# Side-chain swaps in a nanobody against a DUF2969 protein

The target is a DUF2969 domain-containing protein from Lactobacillaceae.

Target sequence, possibly one domain of the protein: MSKKKQNIDVNLDEKKNSKGEVVQTLKIGSELIGEITTKESGMVADYRHKKTFPVKTVDEGIQMLISEYNLHH

Starting nanobody, numbered sequentially rather than by an antibody scheme: DVQLVESGGGLVQAGGSLRLSCAASGFTIDDYSMYWGRQAPGKGREWVSGIIPIYNIRAYASSVKGRFTISRDNAKNTLYLQMNNLKPEDTALYYCVKGRGGDSFFFLLSRGDTYWGQGTQVTVSS

Predicted complex (target, then binder):
């Protein structure tokens, strides 16, 4: 079994929504797979408007979105 | 004591390449998320790229994806940013940031206990 791990390259951009909340958008290749929104009530990862996860950090949000993406491929 | 020292900046013509280095001491870079940010004169700080050891993730802003590559050399405890096809809008002070526990780049900059370097200047002429 290989000891080396493959890198996963993602595109992560930040924007603000109409409420002024900070949103990170996550893409793999050209495919948008989800958003991570920082709200007053907490941080939420949203997989393609299908499923949401409360998360504590952006990195946790990325992990949850990538895991969900891999489950549906 | 935690220290980050950036180097490798300079003056380059559009279309050119540079490799930035961030030499780290006081901690092992393989254990932490590490980031590159930049700040152009009169503008706010901009996220550029990050490397997240959990799942070996390399993240890039859209403005640099496909042109910049983040990497690290754990034996030298050094973070790198390979910048290709440079454009005048890439002109900025580039700095590295030590992550903690998976915090995002922007959240880290709002904390008083975040370690970051003094930066290295990149100037891209037309």
């Amino acid at each position: 079994m290989s000891k080396k791990k493959q890198n996963i390259d993602v595109n992560l951009d930040e924007k603000k929504n109409s409420k002024g909340e900070v949103v990170q958008t996550l893409k793999i290749g050209s495919e948008l797979i989800g958003e991570i929104t920082t709200k007053e009530s907490g941080m939420v990862a949203d997989y393609r408007h299908k499923k949401t996860f409360p998360v504590k950090t952006v990195d946790e949000g990325i992990q949850m979105l990538i895991s969900e993406y891999n489950l549906h491929h | 004591d935690v220290q980050l020292v950036e180097s490798g900046g300079g003056l380059v013509q559009a279309g050119g390449s540079l490799r930035l280095s961030c030499a780290a001491s006081g901690f092992t870079i393989d254990d932490y998320s590490m980031y590159w940010g930049r700040q152009a004169p009169g503008k706010g700080r901009e996220w550029v790229s990050g490397i997240i050891p959990i799942y070996n993730i390399r993240a890039y802003a859209s403005s640099v994806k496909g042109r910049f590559t983040i990497s690290r050399d754990n034996a030298k405890n050094t973070l790198y940013l390979q910048m290709n096809n440079l454009k005048p809008e890439d002109t900025a002070l580039y700095y590295c940031v030590k992550g903690r526990g998976g915090d995002s780049f922007f959240f880290l900059l709002s904390r008083g206990d975040t370690y970051w370097g003094q930066g290295t200047q990149v100037t891209v002429s037309s």

Every complex here is modeled, and every binding outcome is a prediction, not a measurement.

## CDR2 and CDR3, strand and helix

Step 1 makes three swaps in the starting design: I57->Y and R58->F in CDR2, and G102->H in CDR3. The flag is a possible large loss of affinity. In the incumbent, binder I57 nestles against target V10, I62 and I66, between a strand and a helix. Binder R58 pairs its backbone with target I8 and V10 and forms a salt bridge with target D9, while binder G102 only skims the start of the helix.

The variant cannot be placed reliably on the target. Tyrosine may crowd the hydrophobic patch, and phenylalanine cannot form the salt bridge, but no swap can be blamed alone. The starting design stays.

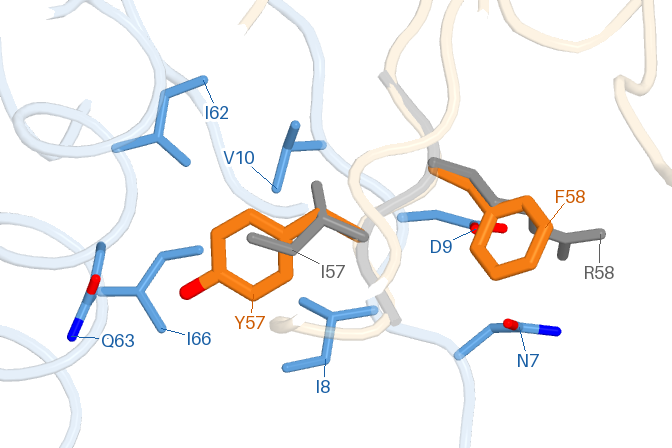
I57->Y and R58->F, laid onto the earlier pose near target I8, D9, V10, I62 and I66, with old side chains gray, new ones orange and target residues blue. These views use one predicted model apiece and draw its polar contacts as dashes; only those that persist from model to model count as bonds in the text.

Step 2 tries G102->S, D103->S and F106->Y, all in CDR3. Applied to the incumbent, they are predicted to be roughly binding-neutral. Binder S102 makes no lasting contact, but S103 gains a backbone hydrogen bond to target Q63. Binder residue 106 trades packing against target E14 for a backbone hydrogen bond to target D59, and binder F105 settles against target I62. The loop seems to exchange one set of contacts for an equivalent one, and the swaps are not kept.

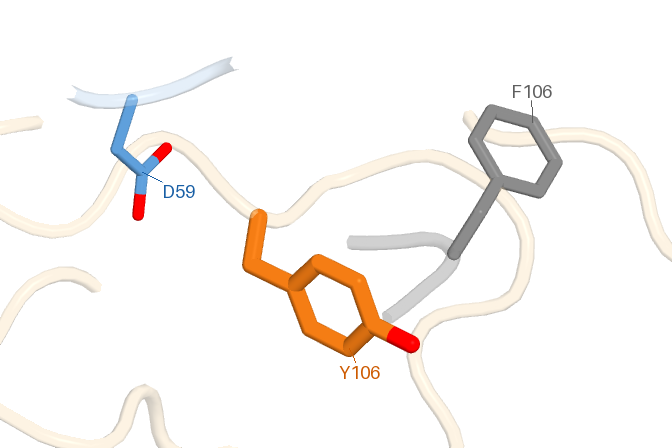
F106->Y near target D59, with the old binder laid onto the new pose.

Step 3 is F106->P in CDR3, which, compared with the incumbent, is predicted to enhance affinity. Binder F106 lies against target E14, whereas the proline only brushes target E14 and Q24, so direct contacts do not explain the gain. Proline restricts the backbone and may hold the loop in a useful shape. This variant becomes the incumbent.

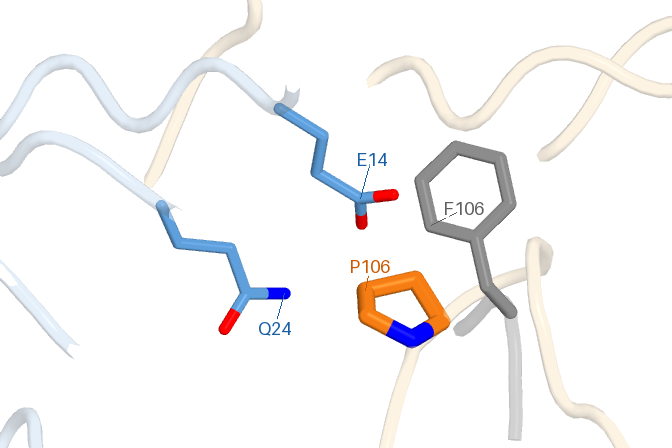
F106->P beside target E14 and Q24.

## CDR1, CDR2 and the surface around target D59

Step 4 pairs S33->G in CDR1 with N56->D in CDR2. What they do to binding, in the model, is weaken it. Binder S33 hydrogen-bonds to target D59 on the helix, and glycine has no hydroxyl to do so. Binder N56 rests against target N7 and pairs its backbone with target I8, while the aspartate instead lies against target K5, in the loop before the strand. Either lost hydrogen bond could account for the decline, and both swaps are dropped.

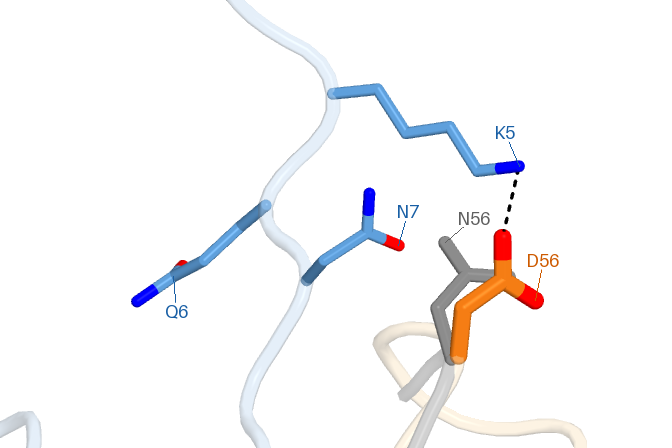
N56->D beside target K5, Q6 and N7.

Step 5 combines A59->N in CDR2 with G102->P in CDR3. Owing to these swaps, the complex is expected to weaken sharply, and no dependable pose emerges. Binder A59 only grazes target V10 and L12, but it sits between binder R58 and Y60, which both pair with the target strand. A polar asparagine may fit badly there. Proline could also distort CDR3 where binder G102 passes target T57 and D59. The incumbent stands.

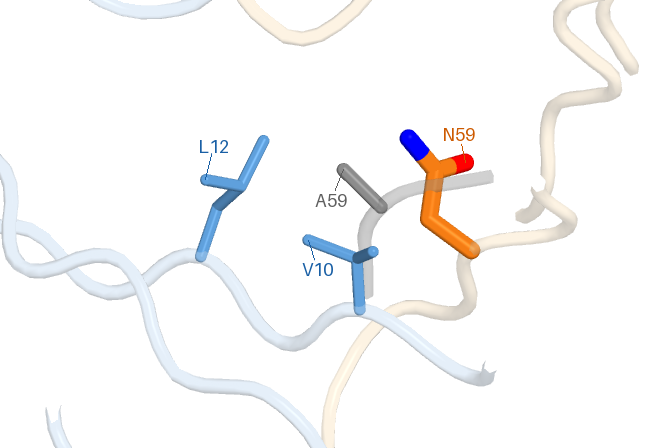
A59->N beside target V10 and L12.

Step 6 brings S33->K in CDR1, A59->Y in CDR2 and F105->M in CDR3. The flag is a possible steep drop in affinity, again without a trustworthy pose. Lysine could in principle pair with target D59, but it is far longer than the serine that bonds there. Tyrosine puts a ring where binder A59 sits close to target V10 and L12, and binder F105 has only slight contact with target V58 to lose. Crowding at binder 33 or 59 is plausible but untested separately. Nothing is kept.

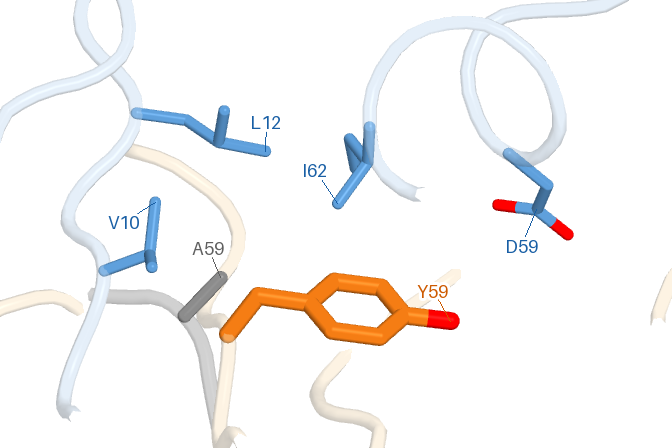
A59->Y among target V10, L12, D59 and I62.

Step 7 tests I54->L in CDR2 and G102->S in CDR3. Applied to the incumbent, the pair is about neutral for predicted binding. Leucine turns binder residue 54's faint contact with target Q63 into real packing, and binder S102 stays at the margin, near target T57. As in step 2, a small serine appears tolerable at 102. The incumbent is unchanged.

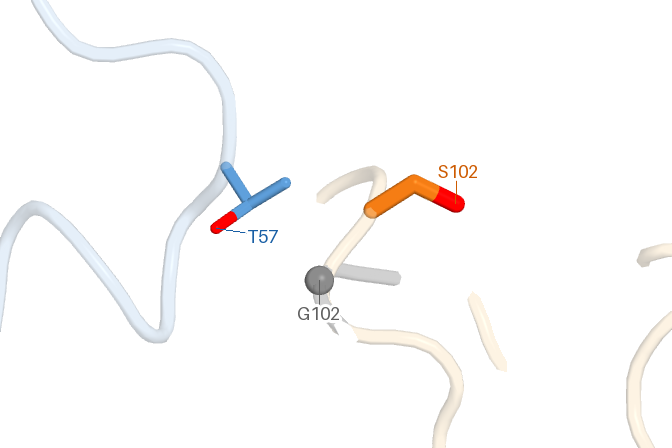
G102->S beside target T57.

Step 8 is Y35->N in CDR1, which is predicted to preserve affinity at about the incumbent's level. Binder Y35 hydrogen-bonds to target D59, and the shorter asparagine no longer engages the target. Binder W47 also loses its hydrogen bond to the backbone of target L12. New backbone hydrogen bonds, from binder G102 to target D59 and from binder Y60 to target N11, may compensate. Y35 is retained, though it looks replaceable.

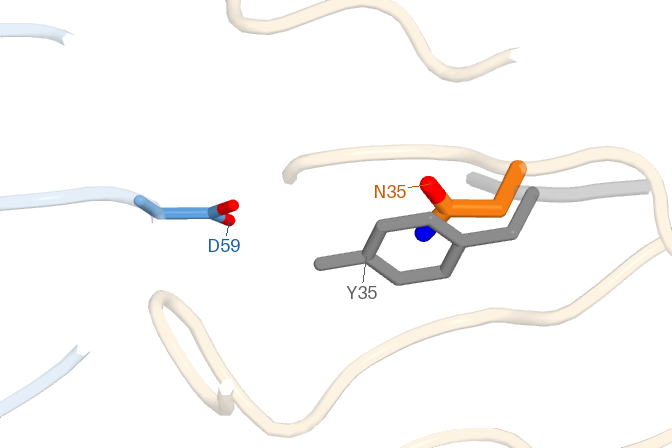
Y35->N beside target D59.

Step 9 joins S33->L in CDR1 with Y55->H and R58->E in CDR2. Their computed effect on binding is to weaken it severely, and the variant finds no convincing placement. Leucine cannot make binder S33's hydrogen bond to target D59, and histidine changes the ring that lies against target Q63. Glutamate puts a negative charge where binder R58 pairs with the negative target D9. Repulsion is a reasonable suspect, though it is not isolated. All three are discarded.

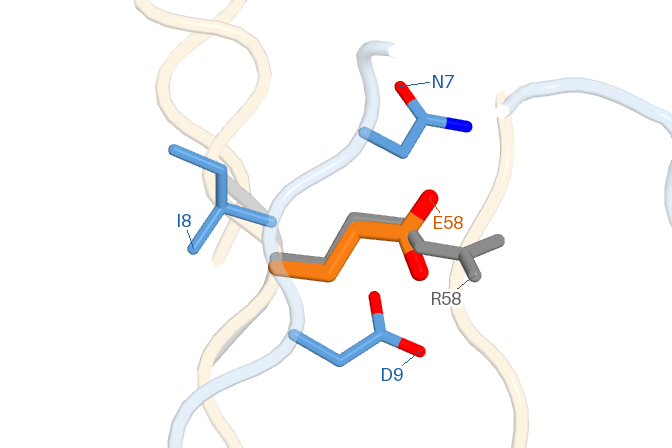
R58->E, laid onto the earlier pose near target N7, I8 and D9.

## CDR3 at the start of the helix, CDR2 at the strand

Step 10 is D103->E in CDR3. With this swap, the modeled complex holds about as well as before. Binder D103 skims target T57, V58 and D59, and the longer glutamate skims target K56 and T57 without forming a salt bridge. The position seems too peripheral for the extra length to matter, and D103 stays.

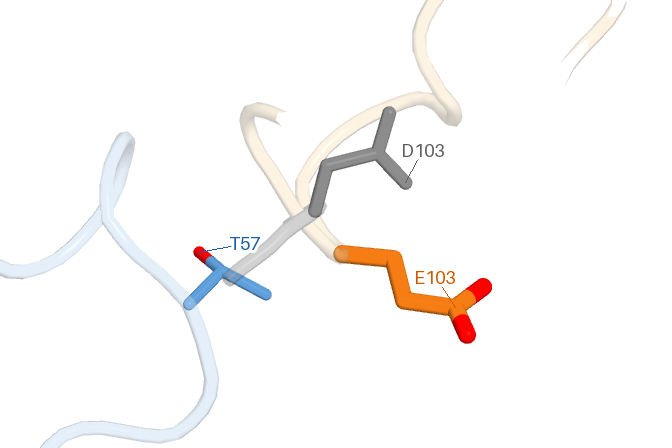
D103->E near target T57, with the old binder laid onto the new pose.

Step 11 couples A59->S in CDR2 with G102->F in CDR3. The flag is a possible major loss of affinity. Binder S59 sits more closely against target L12 than the alanine does, but F102 finds no stable partner, and the binder shifts on the target. Binder W47 loses its hydrogen bond to target L12, and binder S62 loses its backbone hydrogen bond to target D13. Either swap might disturb the fit along the strand, and neither is kept.

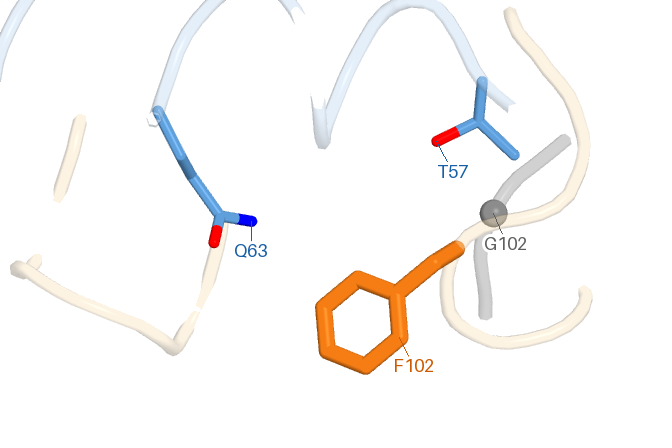
G102->F with target T57 and Q63.

Step 12 applies A59->N in CDR2 and S104->G in CDR3. On the incumbent, they are predicted to disfavor binding strongly, and the pose is left unresolved. Binder S104 has a backbone hydrogen bond to target V58, which glycine could chemically still make, though in a looser loop. Asparagine again replaces the alanine facing target V10 and L12. Its presence in step 5 as well raises suspicion of it, without proof. The incumbent carries on.

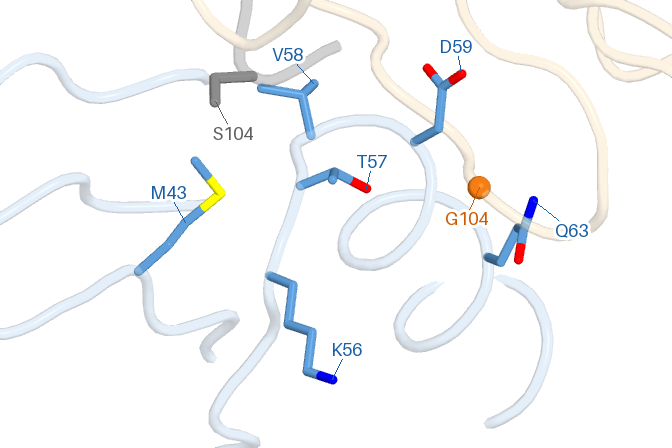
S104->G, laid onto the earlier pose near target M43, K56, T57, V58 and D59.

Step 13 takes I57->L and A59->G in CDR2 with F105->M in CDR3. Compared with the incumbent, the set is predicted to reduce affinity greatly. Binder L57 keeps target V10 and I66 but loses I62, G59 no longer reaches target L12, and M105 drifts out of contact.

Binder Y55 gains target I66, but binder S33 and I52 both let go of target D59, and binder W47 loses its hydrogen bond to target L12. Modest changes in shape may together loosen the fit between strand and helix. The set is rejected.

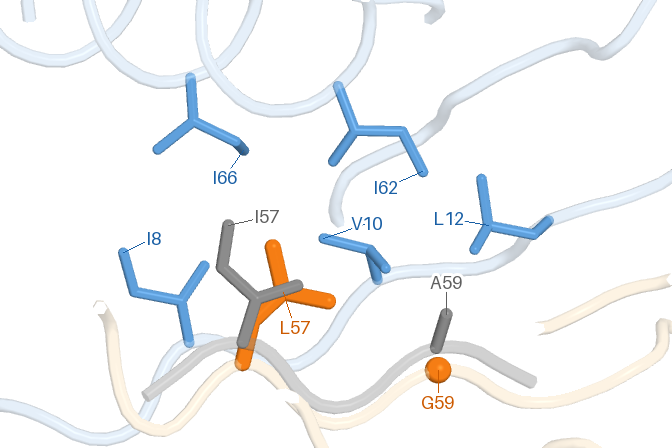
I57->L and A59->G among target I8, V10, L12, I62 and I66.

Step 14 makes the neighboring CDR3 swaps S104->G and F105->S. What they do to modeled binding is strengthen it. Binder residue 104 gives up its backbone hydrogen bond to target V58, and both new residues make only light contact around target M43. The gains lie elsewhere: binder G101 forms a backbone hydrogen bond to target T57, P106 reaches target V22, and A59 closes on target L12.

The hydrogen bond from binder W47 to target L12 and the packing of binder I52 against target D59 are lost. Smaller residues may let CDR3 settle more favorably, and the tolerance of G104 here points further toward A59->N as the problem in step 12. Both swaps enter the incumbent.

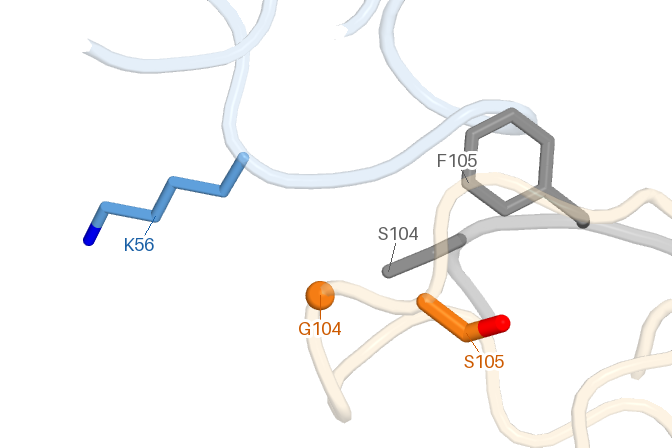
S104->G and F105->S near target K56, with the old binder laid onto the new pose.

Step 15 introduces R58->A in CDR2 with G102->N and G104->R in CDR3. Owing to them, the complex is predicted to weaken greatly. Binder A58 keeps the backbone pairing with target I8 and V10, but loses the salt bridge to target D9 and the packing against target N7 and D9. Binder N102 and R104 remain marginal. Binder G101 loses its bond to target T57, while I52 regains target D59. Backbone pairing alone may not suffice at binder 58, although the CDR3 swaps could share the cost. None is adopted.

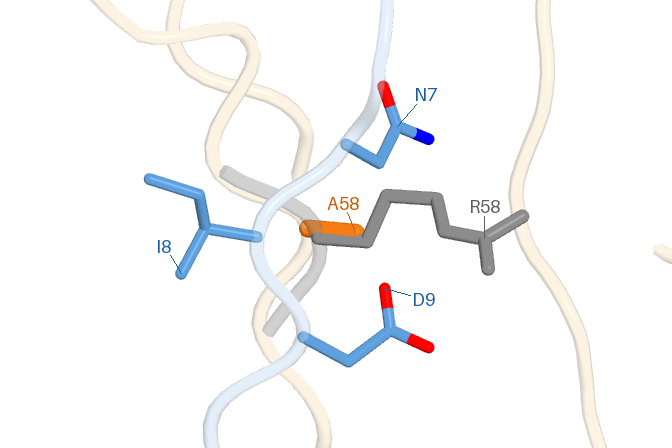
R58->A beside target N7, I8 and D9.

## CDR2 along the helix

Step 16 groups I52->F, I54->V and I57->T in CDR2. The flag is a possible affinity gain. Binder I52 contacts target I62 and Q63, and phenylalanine extends this to target L12 and I66, spanning strand and helix. Binder V54 keeps target Q63, adds a backbone hydrogen bond to it and reaches target I66. Binder T57 holds target V10 and I66 and exchanges I62 for I8.

Binder S33 also gains a hydrogen bond to target Q63, Y55 reaches target N70, and L108 meets target V58. Backbone bonds from binder N56 to target I8 and from G101 to target T57 disappear. The compact threonine may make room for the ring at 52, but credit belongs to the trio, which is carried forward.

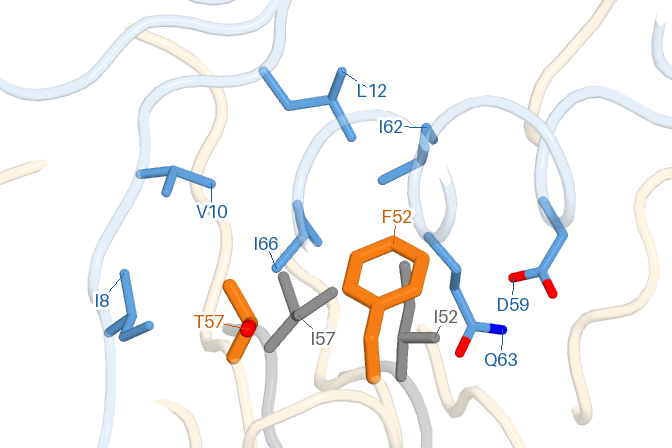
I52->F and I57->T among target I8, V10, L12, I62, Q63 and I66.

Step 17 tries F52->W and Y55->L in CDR2 with P106->D in CDR3. Applied to the incumbent, they heavily disfavor predicted binding. Binder W52 keeps the helix contacts but loses target L12. Binder L55 retains target I8 and pairs its backbone with target Q6, but gives up target K5 and N70. Binder D106 loses the proline's packing against target V22 and T38 and its backbone hydrogen bond to target Q24.

The binder shifts: Y35 and W47 gain packing against the helix, while S33 loses its bond to target D59 and V54 leaves target Q63. An oversized ring or the loss of proline could each contribute. The incumbent remains.

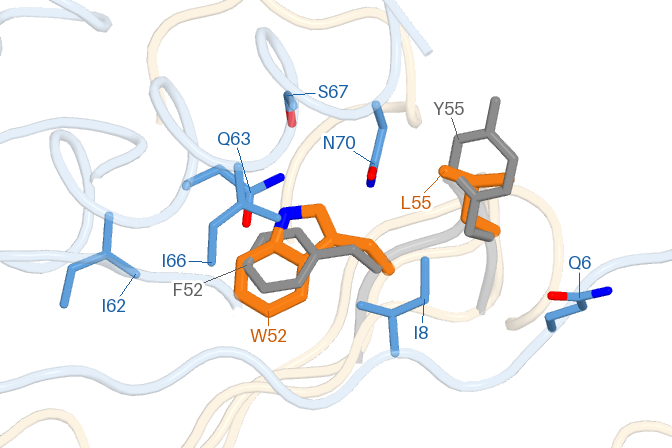
Y55->L and F52->W near target Q6, I8, I62, Q63, I66 and N70, with the old binder laid onto the new pose.

## The whole interface

The best design is the one from step 16, carrying I52->F, I54->V, I57->T, S104->G, F105->S and F106->P. Its interface is modeled with confidence, and it is predicted to bind far better than the start.

Final sequence: DVQLVESGGGLVQAGGSLRLSCAASGFTIDDYSMYWGRQAPGKGREWVSGIFPVYNTRAYASSVKGRFTISRDNAKNTLYLQMNNLKPEDTALYYCVKGRGGDGSPFLLSRGDTYWGQGTQVTVSS

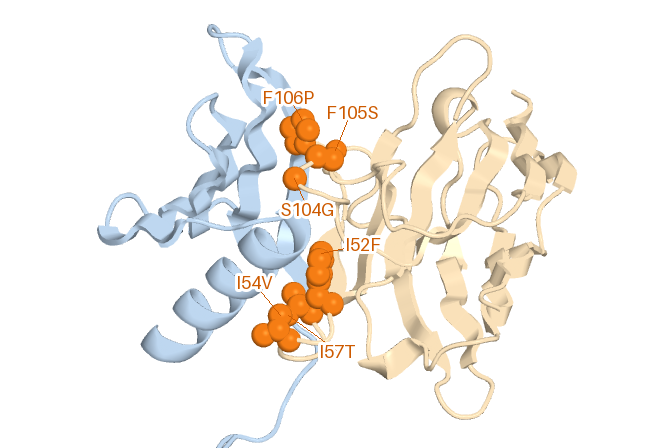
The final complex, with the target pale blue, the binder pale orange and side chains that differ from the start as orange spheres.

Along the target strand from I8 to D13, the predictions favor backbone pairing through binder R58 and Y60, supported by binder S62 at target D13 and K65 at target N11. They favor arginine at binder 58, opposite target D9, and alanine at binder 59, against target L12. Every variant that replaces either fares far worse, though always alongside other swaps.

Between strand and helix, target I8, V10, L12, I62 and I66 appear to want closely fitted packing, supplied by binder F52 with the compact V54 and T57, and flanked by Y55. The polar helix residues D59 and Q63 suit a small hydroxyl at binder 33.

In CDR3, the predictions favor small residues at 102, 104 and 105 and proline at 106, the only gain traced to a single swap. Binder P106, F107 and L108 together cover target E14, V22 and Q24, while binder 103 is permissive among the residues tried. The changes to avoid, judging from combined swaps, are removing or reversing the charge at binder 58, replacing S33 or A59, adding bulk or proline at 102, and putting tryptophan at 52 or aspartate at 106.